# Tuning a minibinder against an anti-anti-sigma factor

The target was an anti-anti-sigma factor from Actinomycetes.

Target sequence: METGPGTVRLHVTGDLDYETTEELVGAVRPRLTGRPAPDDLHLDFAALSTCDSTGLSGLLLIHRLAGARGTRLHLDNRPRFLERFLEITGTLEHLTAPPGEEPPGQAEDPERQPGAV

Starting binder: SIEEERKLKKYFKDFAKEVYPNNPEELKKLKKKLEKMLKAIEEDYPDDDEIVKKFAKEFIKFQIEYIEKKLQ

In silico complex, binder last:
Amino acid sequence: METGPGTVRLHVTGDLDYETTEELVGAVRPRLTGRPAPDDLHLDFAALSTCDSTGLSGLLLIHRLAGARGTRLHLDNRPRFLERFLEITGTLEHLTAPPGEEPPGQAEDPERQPGAV
Amino acid sequence: SIEEERKLKKYFKDFAKEVYPNNPEELKKLKKKLEKMLKAIEEDYPDDDEIVKKFAKEFIKFQIEYIEKKLQ
Repeated sequence: METGPGTVRLHVTGDLDYETTEELVGAVRPRLTGRPAPDDLHLDFAALSTCDSTGLSGLLLIHRLAGARGTRLHLDNRPRFLERFLEITGTLEHLTAPPGEEPPGQAEDPERQPGAV
Repeated sequence: SIEEERKLKKYFKDFAKEVYPNNPEELKKLKKKLEKMLKAIEEDYPDDDEIVKKFAKEFIKFQIEYIEKKLQ
């Protein structure tokens, strides 16, 4: 898919796990640290087959990197298993919330779910 | 496996350094929240896929272990 100056799109296919997460983070980090920072980063999960705890840790890191630059992170086309994984771990709202507050580093709890706890 | 655990530990440390508080009181609150979440998974999500719940438990448990080590 096309990448514009204010929008970066990456397709995440197959497995997102301990073997592959570093590859995704490595592809994303230079896009987020370059100048200018993109307005939007889209990760497209339509072809995602699995996501384990390491994969989730990678998504949380990407969310923090994007937030540090004011880049909006979009987790597009989430399969049901991924939606449920994010809900059960309490990370869905954090990963999908619009950037409203300045990120003070550790302000967002990746397990935070206001109604759950 | 042992290799999978080593890679998870390494990657998780890098993630945790960027997102977790260093304040011990905040870490204790986070650990308590995670412990409640871990205990409640089977009661709160009885109909969800077992493999998805397995991965969720692994993630939460690993966070608890990481925090326990930081608090020592």

Every structure and outcome here came from computation, and none was measured.

## Trial 1

We began with Glu4Tyr/Glu18Asn/Val52Thr/Phe59Leu in the binder, and predicted binding was far weaker. The starting design remained our baseline.

In that design, Glu4 and Glu18 of helix 1 touched target Tyr18 and Arg64, respectively. On helix 3, Val52 met target Phe81 and Phe85, while Phe59 covered target Leu56, Leu60 and Thr89. The variant could not be placed reliably, so lost hydrophobic packing was only a plausible explanation.

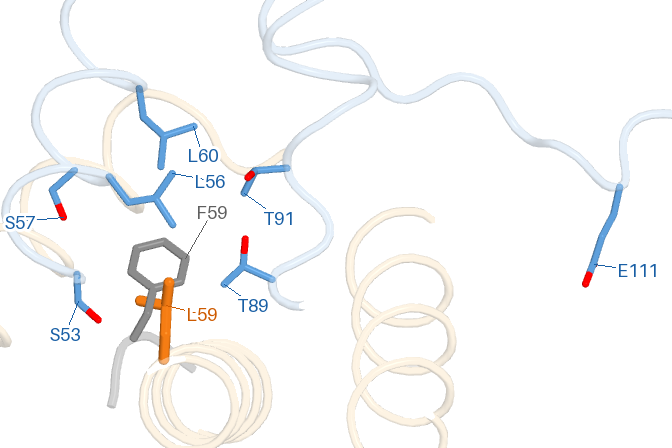
Phe59Leu near target Leu56, Leu60 and Thr89, with the old side chain gray, the new one orange and target residues blue. Each close-up shows one of several predicted models, with close polar atoms joined by dashes; some don't hold up in repeat predictions, and the text doesn't count them.

## Trial 2

Glu4Lys/Lys7Leu/Phe15Tyr/Gln63Arg strengthened predicted binding and became the baseline.

The binder shifted, with Lys4 and Leu7 still against target Tyr18, and the reversed charge at position 4 gave a salt bridge to target Asp52. Binder Tyr15 kept the packing on target Leu60, reached Val117 and, now carrying a hydroxyl, hydrogen-bonded to His94. On helix 3, Arg63 bonded to the target backbone at Thr89 and Val117, where glutamine had found no lasting partner. Any of these could have helped.

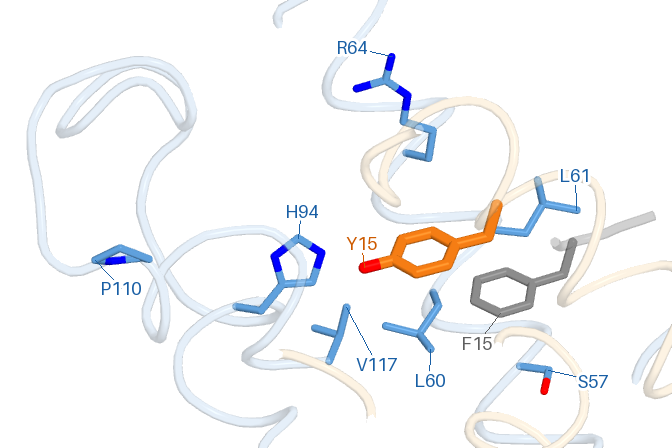
Phe15Tyr among target Leu60, His94 and Val117.

## Trial 3

With Leu8Met/Phe55His, predicted binding was stronger again, and both changes were carried forward.

On helix 1, flexible Met8 reached target Thr54 as well as Ser53, which leucine had already touched. On helix 3, His55 stayed against target Asp52 and Phe85 but let go of Cys51. A polar ring may have suited this partly charged, partly aromatic spot, although neither change was tested alone.

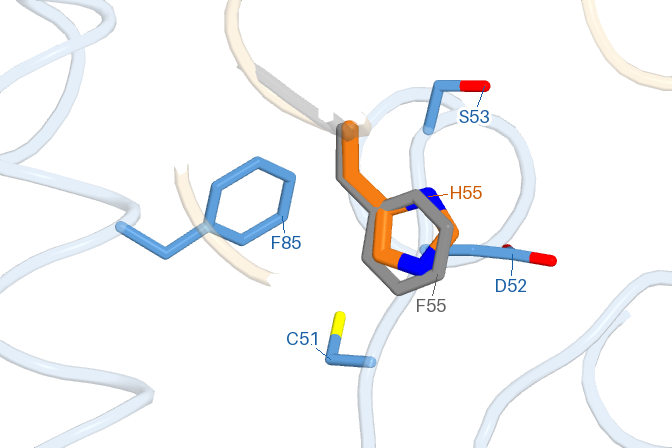
Phe55His beside target Cys51, Asp52 and Phe85.

## Trial 4

Val19Tyr/Asp44Lys left predicted binding essentially unchanged, so the baseline stood.

At the end of helix 1, Tyr19 retained valine's contact with target Arg64 and added His94 and Gln113. Binder position 44, on helix 2, had no regular partner with either charge. Touching more of the target did not automatically improve the design.

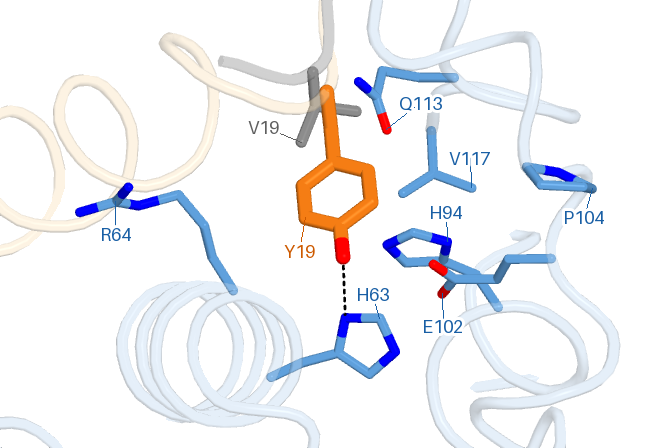
Val19Tyr with target Arg64, His94 and Gln113.

## Trial 5

Next came Ile41Val/Asp48Gln, which weakened predicted binding and was dropped.

Asp48, in the loop before binder helix 3, had formed a salt bridge with target Arg84. Neutral glutamine lay against target Arg84 and Ile88 but could not pair charges. On helix 2, Val41 still touched target Ile88 with a smaller side chain. The cost could have come from lost charge, reduced bulk or both.

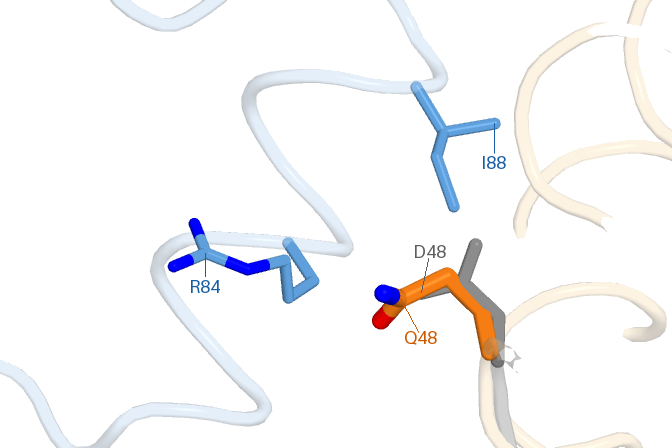
Asp48Gln next to target Arg84 and Ile88.

## Trial 6

Tyr20Phe/Val52Asp made predicted binding much weaker, and neither change was kept.

Tyr20, in the loop after binder helix 1, had rested on target Val117 and hydrogen-bonded to its backbone. Phenylalanine, lacking the hydroxyl, held neither contact. Binder Val52 had packed against target Phe85, whereas aspartate only grazed Phe81, Phe85 and Ile88. A carboxylate was probably a poor fit for that oily patch.

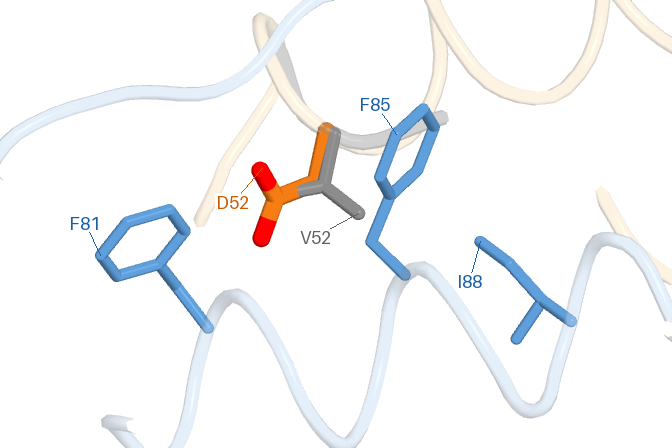
Val52Asp facing target Phe81, Phe85 and Ile88.

## Trial 7

After Tyr20Arg/Lys33Arg, predicted binding was weaker, and the baseline held.

Arginine at binder position 20 also lost the hold on target Val117. On helix 2, Arg33 merely brushed target Gly115, where lysine had made no stable contact. The bond from binder Tyr15 to target His94 disappeared too, and new salt bridges elsewhere apparently did not compensate.

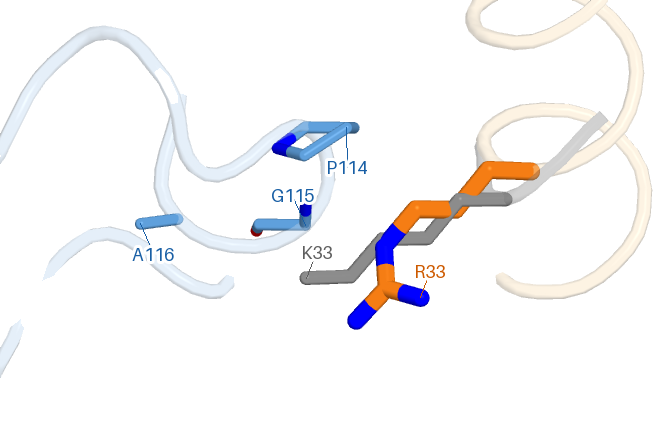
Lys33Arg near target Pro114, Gly115 and Ala116.

## Trial 8

The pair Tyr15Asn/Met37Tyr gave far weaker predicted binding and was set aside.

Binder Tyr15 had contacted target Leu60, Leu61, His94 and Val117. The small, polar asparagine offered only a hydrogen bond to target Arg64. On helix 2, Tyr37 kept methionine's contact with target Thr89 and added packing and a bond to the backbone at Ile88. Since that position gained contacts, the missing ring at 15 seemed the likelier cause.

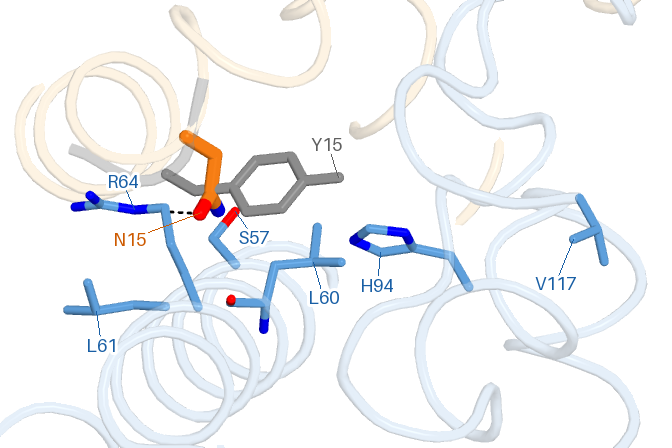
Tyr15Asn among target Leu60, Leu61, Arg64 and His94.

## Trial 9

Glu3Ser/Glu18Tyr/Leu30Asn/Ala56Lys weakened predicted binding sharply, leaving the baseline in place.

No dependable arrangement of the complex emerged, so we had only the old contacts to consult. Binder Glu3 had skimmed target Tyr18, binder Glu18 had leaned on target Arg64, and binder Leu30 had lacked a regular target partner. Ala56 on helix 3 had sat against target Phe85 and Ile88, where a long, charged lysine might not have fitted.

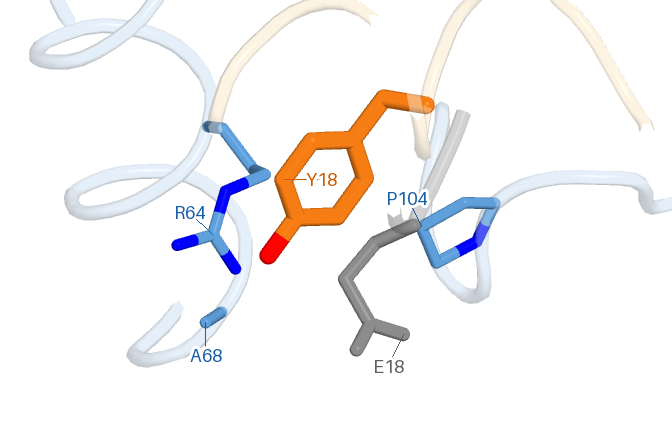
Glu18Tyr near target Arg64 and Ala68, with the variant overlaid on the earlier design's pose.

## Trial 10

For Tyr11Leu/Glu58Asp, predicted binding came out weaker, and the changes were discarded.

Tyr11 on helix 1 had spanned target Thr21, Val25, Thr54, Ser57 and Gly58, of which leucine reached only Thr21. Position 58 on helix 3 hardly met target Ser53 with either acid. That pointed toward the broad aromatic ring, a shape well suited to lying across small residues.

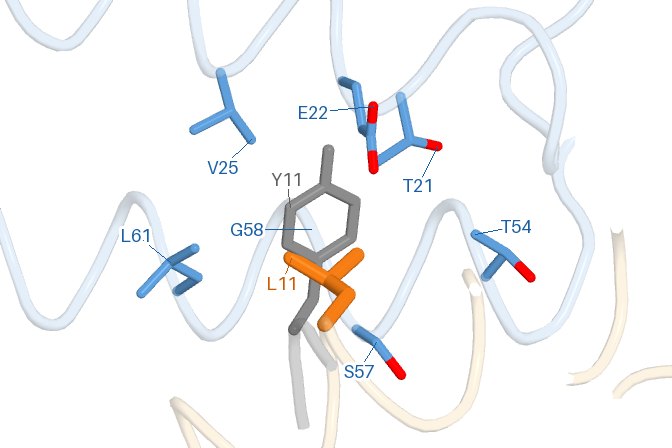
Tyr11Leu with target Thr21, Val25, Thr54, Ser57 and Gly58.

## Trial 11

Lys4Glu/Leu7Lys/Tyr11Phe/Tyr15Phe produced much weaker predicted binding and was not adopted.

All but the change at 11 reversed parts of trial 2. Binder Phe11 preserved tyrosine's contacts, and binder Lys7 still met target Tyr18. Binder Glu4, however, traded the salt bridge to target Asp52 for a hydrogen bond to Tyr18, and binder Phe15 retained only target Leu60. The positive charge at 4 and the hydroxyl at 15 therefore looked like the important losses.

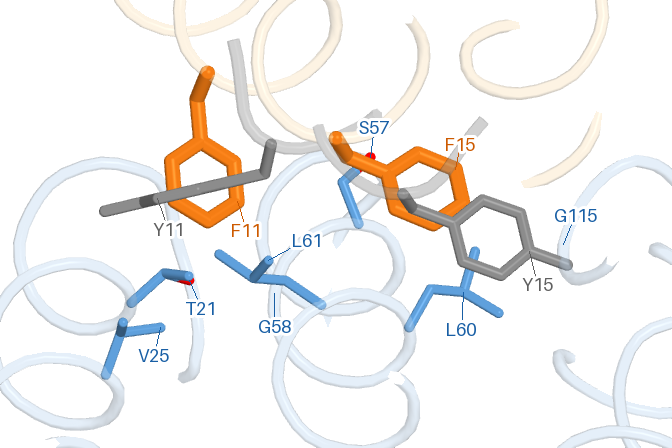
Tyr11Phe/Tyr15Phe beside target Thr21, Val25, Leu60 and Leu61.

## Trial 12

Ile41Val/His55Asp led to weaker predicted binding, so we stayed with the baseline.

Binder Asp55 kept histidine's contact with target Phe85 but lost Asp52, perhaps because like charges repelled. Binder Val41 again remained on target Ile88. Because that same change had appeared in trial 5, a cost from the smaller side chain could not be excluded.

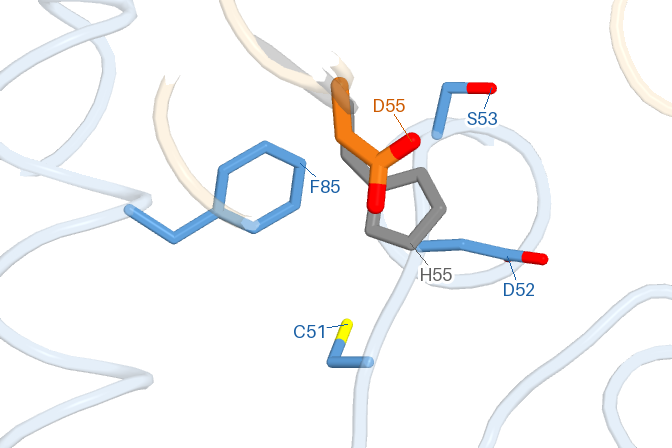
His55Asp near target Asp52 and Phe85.

## Trial 13

Under Asp48Glu/His55Ala/Phe59Leu/Arg63Met, predicted binding became far weaker, and the set was rejected.

Binder Glu48 preserved the salt bridge to target Arg84, and binder Ala55 still touched target Asp52 and Phe85. But where binder Phe59 had covered target Ser53, Leu56, Ser57, Leu60 and Thr89, leucine met only Leu56. Binder Met63 touched target Gln106 and gave up arginine's bonds to the target backbone. Those losses at 59 and 63 probably mattered most.

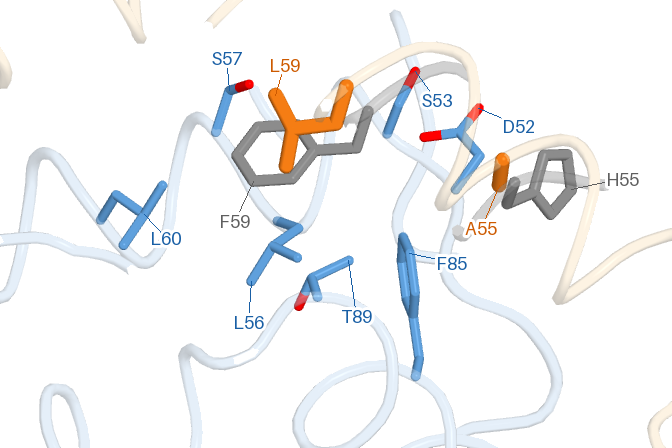
Phe59Leu/His55Ala among target Asp52, Leu56, Leu60, Phe85 and Thr89.

## Trial 14

Phe12Lys/Lys53Gln greatly weakened predicted binding and went no further.

Binder Phe12 had only skirted target Ser57, and binder Lys53 had only skirted target Ile88. Afterward, the binder sat differently, with its Lys12 against target Thr54 and its Gln53 disengaged. These local contacts explained little. Phe12 may have supported helix 1 within the binder's own core, a role a charge would fill poorly.

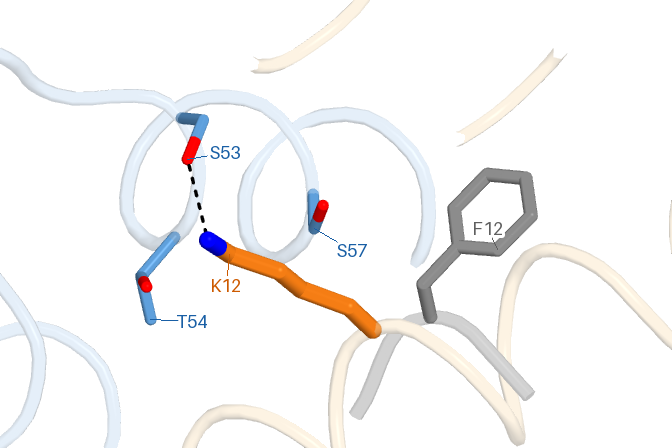
Phe12Lys near target Ser53, Thr54 and Ser57, with the old binder overlaid on the new pose.

## Trial 15

With Tyr20Met/Glu58Ser, predicted binding was again much weaker, and the baseline was retained.

Like the earlier replacements in this binder loop, Met20 lost target Val117. Binder position 58 stayed at the fringe of target Ser53. The binder also moved, and its Tyr15 lost the bond to target His94, suggesting that the loop tyrosine had helped position this end of the interface.

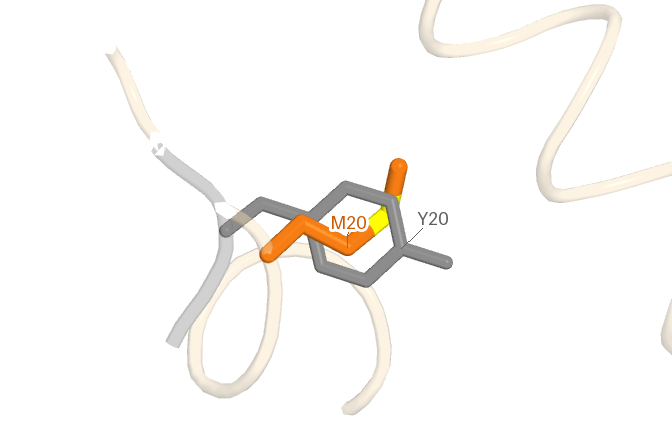
Tyr20Met, with the old binder overlaid on the new pose and no target residue near enough to draw.

## Trial 16

Asp14Glu/Asp48Glu yielded stronger predicted binding, and both changes were kept.

Each acid grew by one methylene group. On helix 1, Glu14 stayed against target Leu61 and exchanged a backbone hydrogen bond with Arg64 for a salt bridge to Arg29. Binder Glu48 held its salt bridge to target Arg84 and now packed against it too. Longer reach plausibly helped, though neither change could take the credit alone.

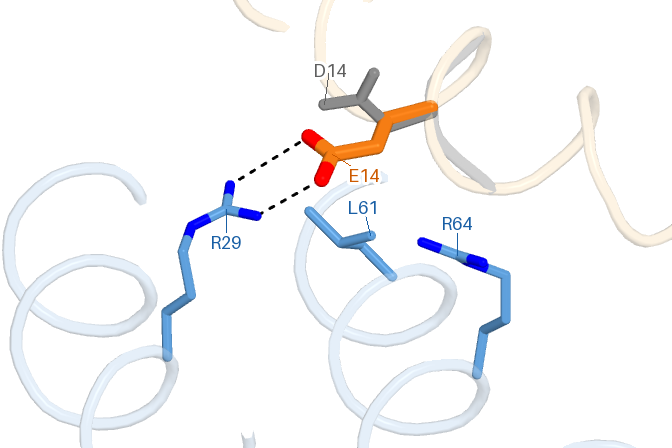
Asp14Glu with target Arg29, Leu61 and Arg64.

## What the predictions favored

The best design combined the changes from trials 2, 3 and 16. Its interface was modelled with confidence, and its predicted binding was far stronger than at the start.

Final binder: SIEKERLMKKYFKEYAKEVYPNNPEELKKLKKKLEKMLKAIEEDYPDEDEIVKKHAKEFIKFRIEYIEKKLQ

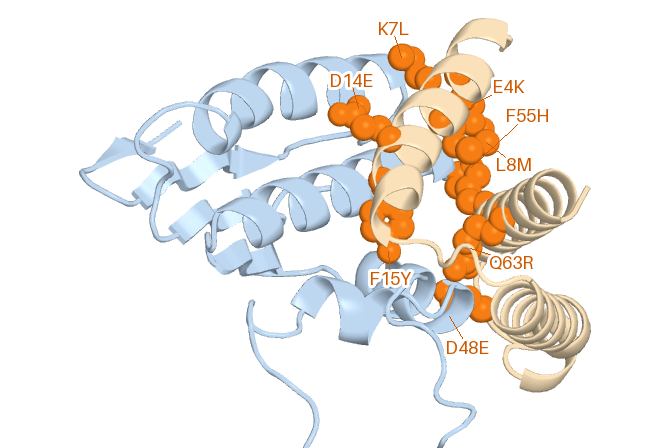
The whole final complex, with the target pale blue, the binder pale orange and side chains that differ from the start as orange spheres.

Because changes always came in groups, each positional preference remained an inference. The predictions favored aromatic rings across the binder's face: at 11 over target Thr21, Val25, Ser57 and Gly58, and at 59 over target Leu56 and Leu60. Tyrosine suited binder positions 15 and 20, combining packing with hydrogen bonds to target His94 and the Val117 backbone, respectively. Against target Phe85 and Ile88, the best design kept its nonpolar Ile41, Val52 and Ala56.

Around that core, the predictions favored matched polar partners: binder glutamates at 14 and 48 for target Arg29 and Arg84, binder Lys4 and His55 beside target Asp52, and binder Arg63 for the backbone of target Thr89. Binder Leu7 and Met8 supplied packing near target Tyr18 and Thr54.

They disfavored variants that removed the binder's rings at 11, 12, 15 or 59, replaced its Tyr20, put charges at its positions 52 or 56, or set an acid beside target Asp52.